Side-chain substitutions in a minibinder against a LysR family regulator

The target was a bacterial LysR family transcriptional regulator, possibly a single domain of it.

Target sequence: MDNGDGHWENGVADLTDLNAFLQVARSQGFRQAARESGISSSALSDAVKRLEDQLGVRLFNRTTRSVLMTDAGRLLLERTAPAFAEVASALNEVKSSRGRTSG

Starting binder sequence: SDAERIERRIERVGRRLARNLEGGDPRMARVVIRIVGRYLRRQARELSSDDELADRIERFFERLAEAAA

All structures and binding outcomes here were computed predictions, and none was checked by experiment.

Trial 1. With the starting binder as the parent, p.Arg12His/p.Leu40Asn/p.Leu47Ile greatly reduced predicted binding. Binder Arg12, in helix 1, had only grazed target Glu86, while Leu40 and Leu47, in helix 2, lay at the fringe of the target patch around Leu91. The variant could not be placed reliably on the target, and such light contacts did not explain so large a loss. The parent was kept.

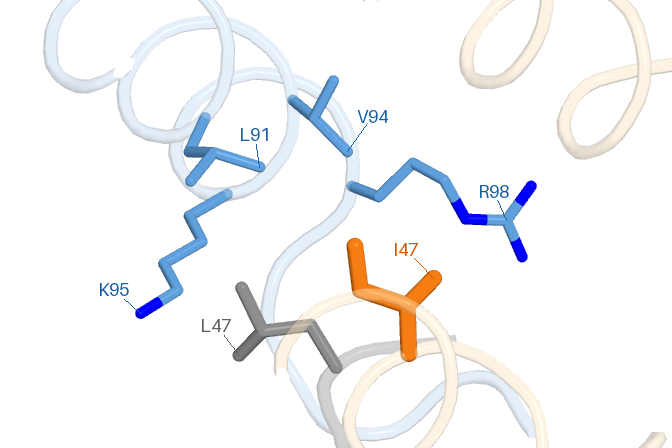
Binder p.Leu47Ile near target Leu91, Val94, Lys95 and Arg98, with the old side chain gray, the new one orange and target residues blue. These views use one predicted model apiece and draw its polar contacts as dashes; the discussion ignores those that don't recur across predictions.

Trial 2. The substitution p.Arg9Val was predicted to be neutral. In binder helix 1, Arg9 had rested against target Ala90 and formed a salt bridge with Glu93. Valine gave up the bridge but lay against target Ala90 and Val94, and binder Leu47 settled against target Arg98. Nonpolar contact apparently made up for the lost charge pair, and the parent stayed.

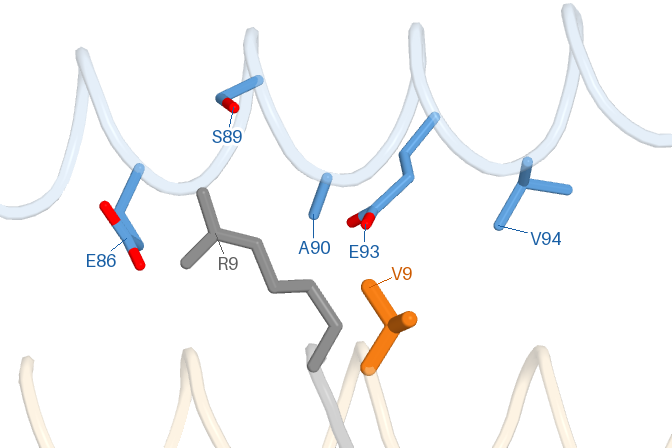
Binder p.Arg9Val beside target Ala90, Glu93 and Val94.

Trial 3. Predicted binding was improved by p.Ser1Pro/p.Arg9Val/p.Asn20Arg, which became the parent. Binder position 1 made no lasting contact either way, and Val9 again met target Ala90 and Val94. In helix 1, Arg20 kept the backbone hydrogen bond that Asn20 had made to target Arg79, and its longer, charged side chain lay on Pro82 and paired with Glu86. Binder Arg5 and Arg12 took over the pairing with target Glu93, though binder Leu17 eased away from target Ala83. Since Val9 alone had been neutral, Arg20 was a plausible contributor, but it was not isolated.

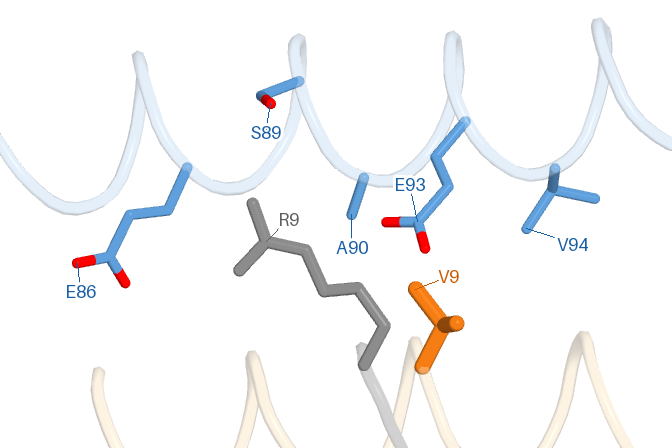
Binder p.Arg9Val with target Ala90, Glu93 and Val94 nearby.

Trial 4. The combination p.Val13Leu/p.Val32Leu/p.Leu40Gln was predicted to be strongly deleterious and was dropped. In the parent, binder Val13 had touched target Val87, Val32 had touched Thr80, and Leu40 had touched Leu91. No dependable model of the new complex emerged. Larger side chains might have crowded the interface, or polar glutamine might have suited the leucine patch poorly, but this trial could not separate those explanations.

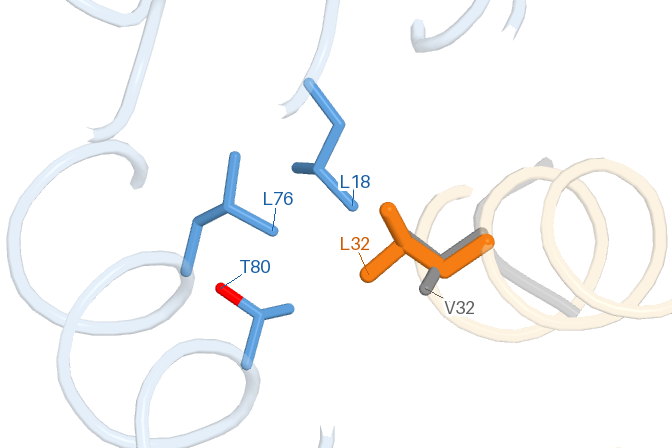
Binder p.Val32Leu near target Leu18, Leu76 and Thr80.

Trial 5. With p.Arg5Ile/p.Glu22Asp/p.Arg38Glu, predicted binding was reduced. Binder Arg5, early in helix 1, had paired with target Glu93 and touched Ser97, while Arg38, in helix 2, had donated a hydrogen bond to the backbone of target Ala13. Neither replacement could play that donor role, and neither held a contact. Binder Asp22 preserved the backbone bond to target Arg79, so the lost arginines seemed the likelier cause. The parent was retained.

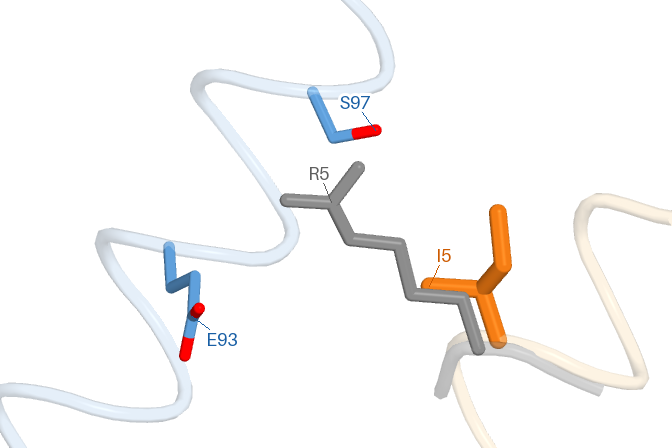
Binder p.Arg5Ile beside target Glu93 and Ser97.

Trial 6. Predicted binding fell sharply with p.Met28Asp/p.Ile35Tyr/p.Tyr39Leu, and the variant was discarded. These positions lined binder helix 2: Met28 had nestled among target Leu55, Ala72, Leu75 and Leu76, Ile35 against Ala13, Asp14 and Leu15, and Tyr39 against Leu15, Val87 and Leu91. The variant had no trustworthy bound arrangement. Placing a carboxylate among leucines was probably costly, although the size changes at positions 35 and 39 could also have spoiled the fit.

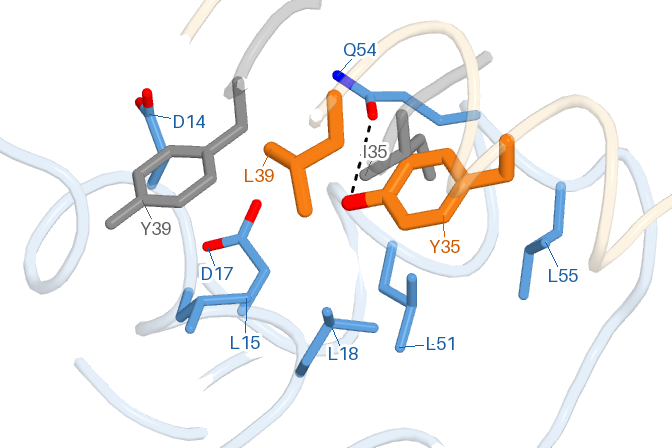
Binder p.Ile35Tyr/p.Tyr39Leu near target Asp14, Leu15, Leu18 and Leu55.

Trial 7. On its own, p.Val13Leu left predicted binding essentially unchanged. The longer side chain in binder helix 1 reached beyond target Val87 to Glu86 and Ala90. Meanwhile, binder Val9 left target Ala90, and binder Arg5 and Arg12 lost their bridges to target Glu93, so gains and losses may have cancelled. The parent stood, and the loss in trial 4 now appeared to require at least one of its other substitutions.

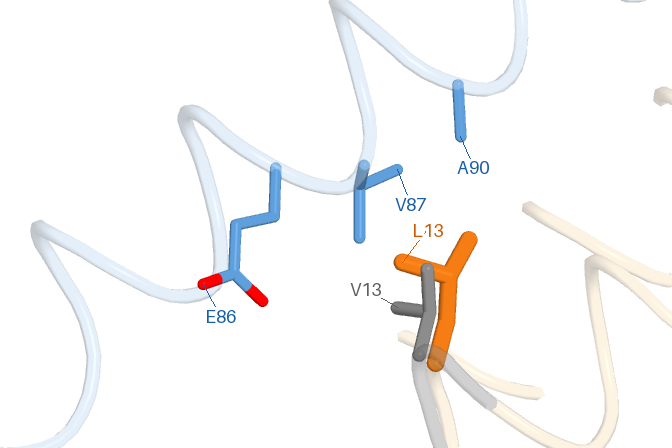
Binder p.Val13Leu beside target Glu86, Val87 and Ala90.

Trial 8. The substitutions p.Arg5Ala/p.Arg20Asp/p.Leu47Ile were predicted to be deleterious and were not kept. Binder Ala5 no longer reached target Glu93 or Ser97. Binder Asp20 retained the backbone bond to target Arg79 but lost Pro82 and the bridge to Glu86, whose negative charge it now shared. In helix 2, Ile47 held target Val94 but released Lys95, and binder Leu40 came away from target Leu91. Removing positive charges opposite target glutamates offered one reasonable explanation.

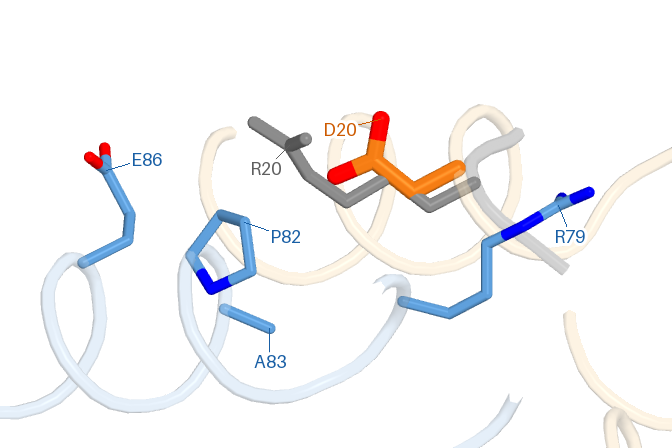
Binder p.Arg20Asp near target Arg79, Pro82, Ala83 and Glu86.

Trial 9. Predicted binding was much reduced by p.Val9Ile/p.Leu21Glu/p.Glu22Asp, so the parent remained. In binder helix 1, Ile9 kept target Ala90 but lost Val94, and Glu21 added a salt bridge to target Arg79, where leucine had simply rested. The binder also shifted. Its Arg20 and Asp22 lost the backbone bonds to target Arg79, and its Arg5 and Arg12 parted from target Glu93. Neither the new charge pair nor added helix 2 contacts with target Phe84, Val87 and Leu91 seemed to compensate.

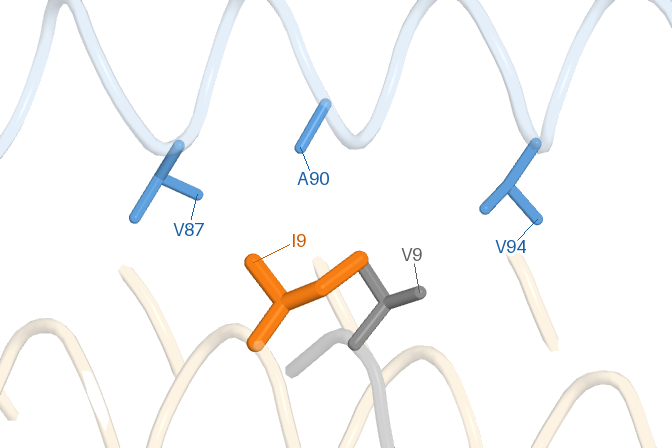
Binder p.Val9Ile near target Val87, Ala90 and Val94.

Trial 10. The variant p.Leu17Phe/p.Val31Thr/p.Tyr39Trp reduced predicted binding and was set aside. Binder Leu17, in helix 1, had only brushed target Ala83, whereas phenylalanine covered Thr80, Ala83 and Phe84. In helix 2, Thr31 still met target Gln54 and Leu55, and Trp39 kept the tyrosine's partners. Elsewhere, binder Arg5, Ile6 and Met28 lost target Glu93, Val94 and Leu75, respectively. The larger rings might have disturbed the seating of the helices, or the threonine hydroxyl might have been unwelcome beside a leucine.

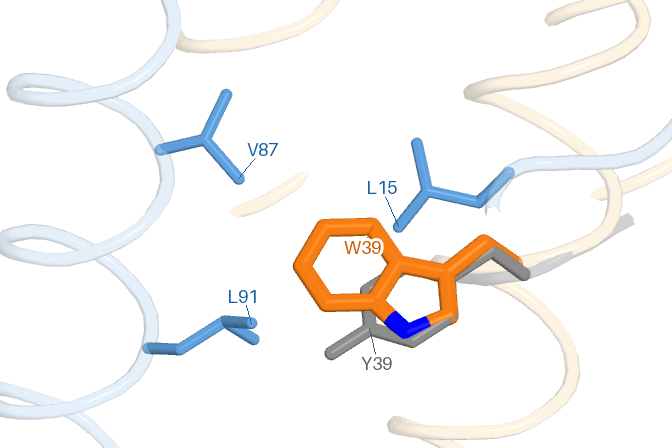
Binder p.Tyr39Trp beside target Leu15, Val87 and Leu91.

Trial 11. Making p.Arg12Tyr/p.Leu21Ile/p.Arg27Tyr was predicted to be deleterious, and the parent was kept. Binder Tyr12 lost the arginine's bridge to target Glu93, and the bridge from binder Arg5 went too. Binder Ile21 still touched target Arg79. At the start of helix 2, Tyr27 stayed against target Leu55 but hydrogen-bonded to the backbone of Gln54 instead of Leu55. Those Glu93 bridges had also vanished in the neutral trial 7, so they did not explain the result by themselves.

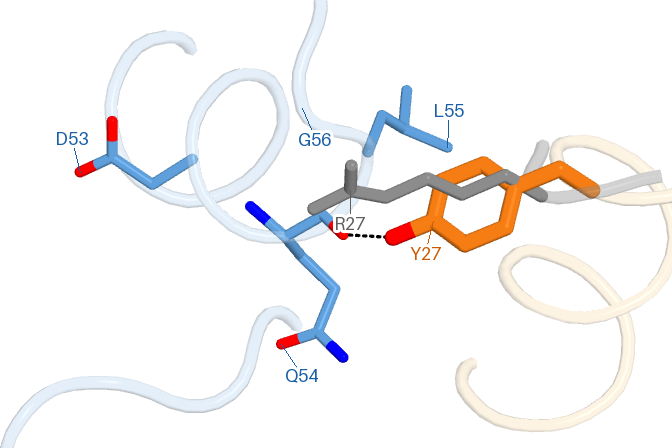
Binder p.Arg27Tyr near target Asp53, Gln54, Leu55 and Gly56.

Trial 12. The single substitution p.Val36Phe greatly improved predicted binding and gave a new parent. In the middle of binder helix 2, valine had scarcely reached target Leu15 and Val87. Phenylalanine extended into a hydrophobic pocket formed by target Leu15, Leu18, Ala83, Phe84 and Val87. Binder Leu40 also closed on target Val87, while binder Arg12 lost its bridge to target Glu93. The gain belonged to this substitution, most likely because the ring filled nonpolar space that valine had left empty.

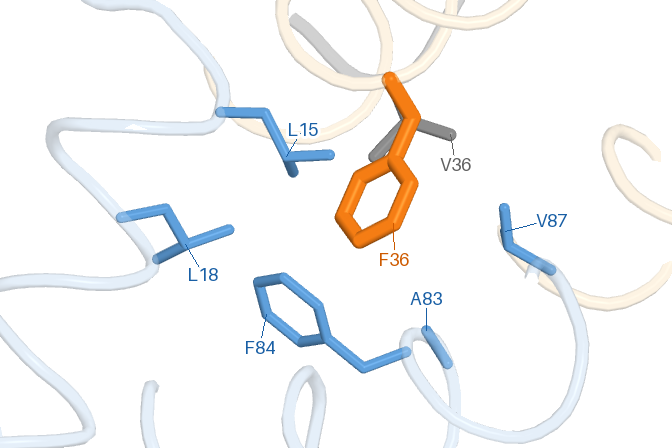
Binder p.Val36Phe among target Leu15, Leu18, Ala83, Phe84 and Val87.

Trial 13. Predicted binding was about the same after p.Gly24Leu, which was not adopted. In the loop between the binder's helices, glycine had made no stable contact, and leucine reached target Leu75. However, binder Met28 withdrew from target Ala72 and Leu75, and binder Leu21 from target Arg79. The new side chain seemed to exchange contacts with its neighbors for little net benefit.

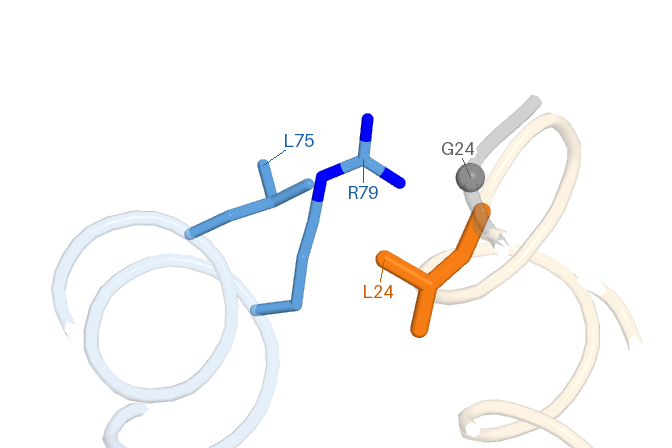
Binder p.Gly24Leu near target Leu75 and Arg79.

Trial 14. The substitution p.Pro1Asp was predicted to be neutral, leaving the parent in place. At the binder's amino terminus, proline had just skimmed target Arg98, and aspartate formed no persistent contact despite its complementary charge. Binder Leu40 lost target Val87 without evident cost. This terminal position probably lay too far out to matter.

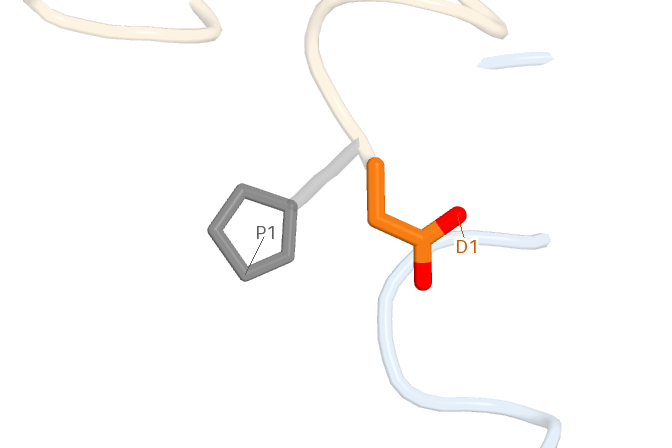
Binder p.Pro1Asp, with the old binder laid onto the new pose and no target residue close enough to be drawn.

Trial 15. Together, p.Val13Leu/p.Leu21Phe/p.Gly24Leu improved predicted binding, and this variant became the parent. Binder Leu13 again spanned target Glu86, Val87 and Ala90. Phe21 extended the old leucine's contact with target Arg79 to Thr80 and Ala83, and binder Leu24 now lay across target Leu75, Leu76 and Arg79. Binder Leu17 and Arg20 also met target Ala83, although binder Glu22, Met28 and Leu40 lost target Arg79, Leu75 and Val87, respectively. Each new leucine had been neutral alone, which suggested a role for Phe21 or for cooperation among the substitutions.

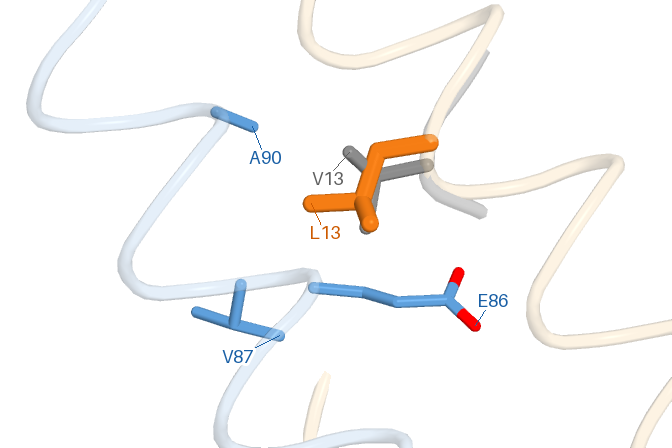
Binder p.Val13Leu with target Glu86, Val87 and Ala90 nearby.

Trial 16. Predicted binding was reduced with p.Ile6Val/p.Leu24Ile/p.Arg27Glu, and the parent was retained. In binder helix 1, the shorter Val6 hardly reached target Val94, and in the loop Ile24 lost target Leu76. Binder Glu27 could not donate the arginine's hydrogen bonds to the backbone of target Gln54 and Leu55, and made no lasting contact. Binder Phe21 also left target Ala83. These losses apparently outweighed the restored backbone bond from binder Glu22 to target Arg79.

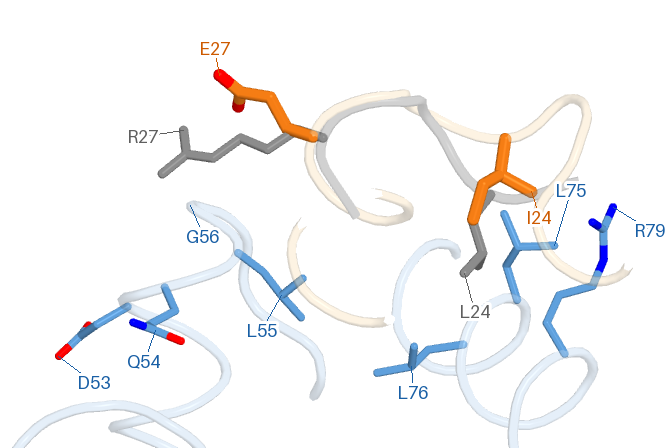
Binder p.Leu24Ile/p.Arg27Glu near target Gln54, Leu55, Leu75, Leu76 and Arg79.

The best design overall came from trial 15 and carried p.Ser1Pro/p.Arg9Val/p.Val13Leu/p.Asn20Arg/p.Leu21Phe/p.Gly24Leu/p.Val36Phe. Its interface was modelled with confidence, and its predicted binding was greatly improved over the start.

Final binder sequence: PDAERIERVIERLGRRLARRFEGLDPRMARVVIRIFGRYLRRQARELSSDDELADRIERFFERLAEAAA

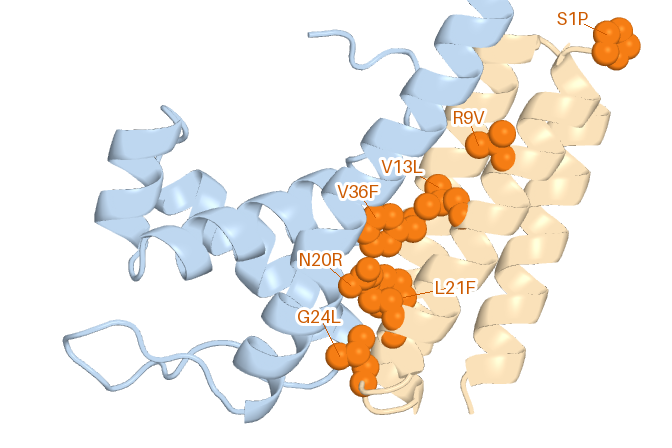
The whole final complex, with the target pale blue, the binder pale orange and side chains that differ from the start as orange spheres.

For this target, the predictions favored a broad hydrophobic face with arginines around its edge. The clearest preference was for an aromatic ring at binder position 36, in the pocket between target Leu15, Leu18, Ala83, Phe84 and Val87. Binder Met28, Val31, Ile35, Tyr39 and Leu40 continued that face from target Leu55 to Leu91. Along helix 1 and the loop, the favored design set aliphatic side chains at 6, 9 and 13 against target Val94, Ala90 and Val87, with Phe21 and Leu24 around target Arg79. At the edge, binder Arg5 paired with target Glu93, binder Arg16 and Arg20 paired with target Glu86, and binder Arg27 and Arg38 bonded to the target's backbone.

The predictions disfavored variants with acidic residues at binder positions 20, 21, 27, 28 or 38, polar residues at 31 or 40, or added bulk at 17, 32, 35 or 39. Those warnings all came from combined substitutions and so remained tentative for any one position. Extra contacts alone were no guarantee of better predicted binding: they appeared to help when they filled open nonpolar space and left most of the surrounding interface in place.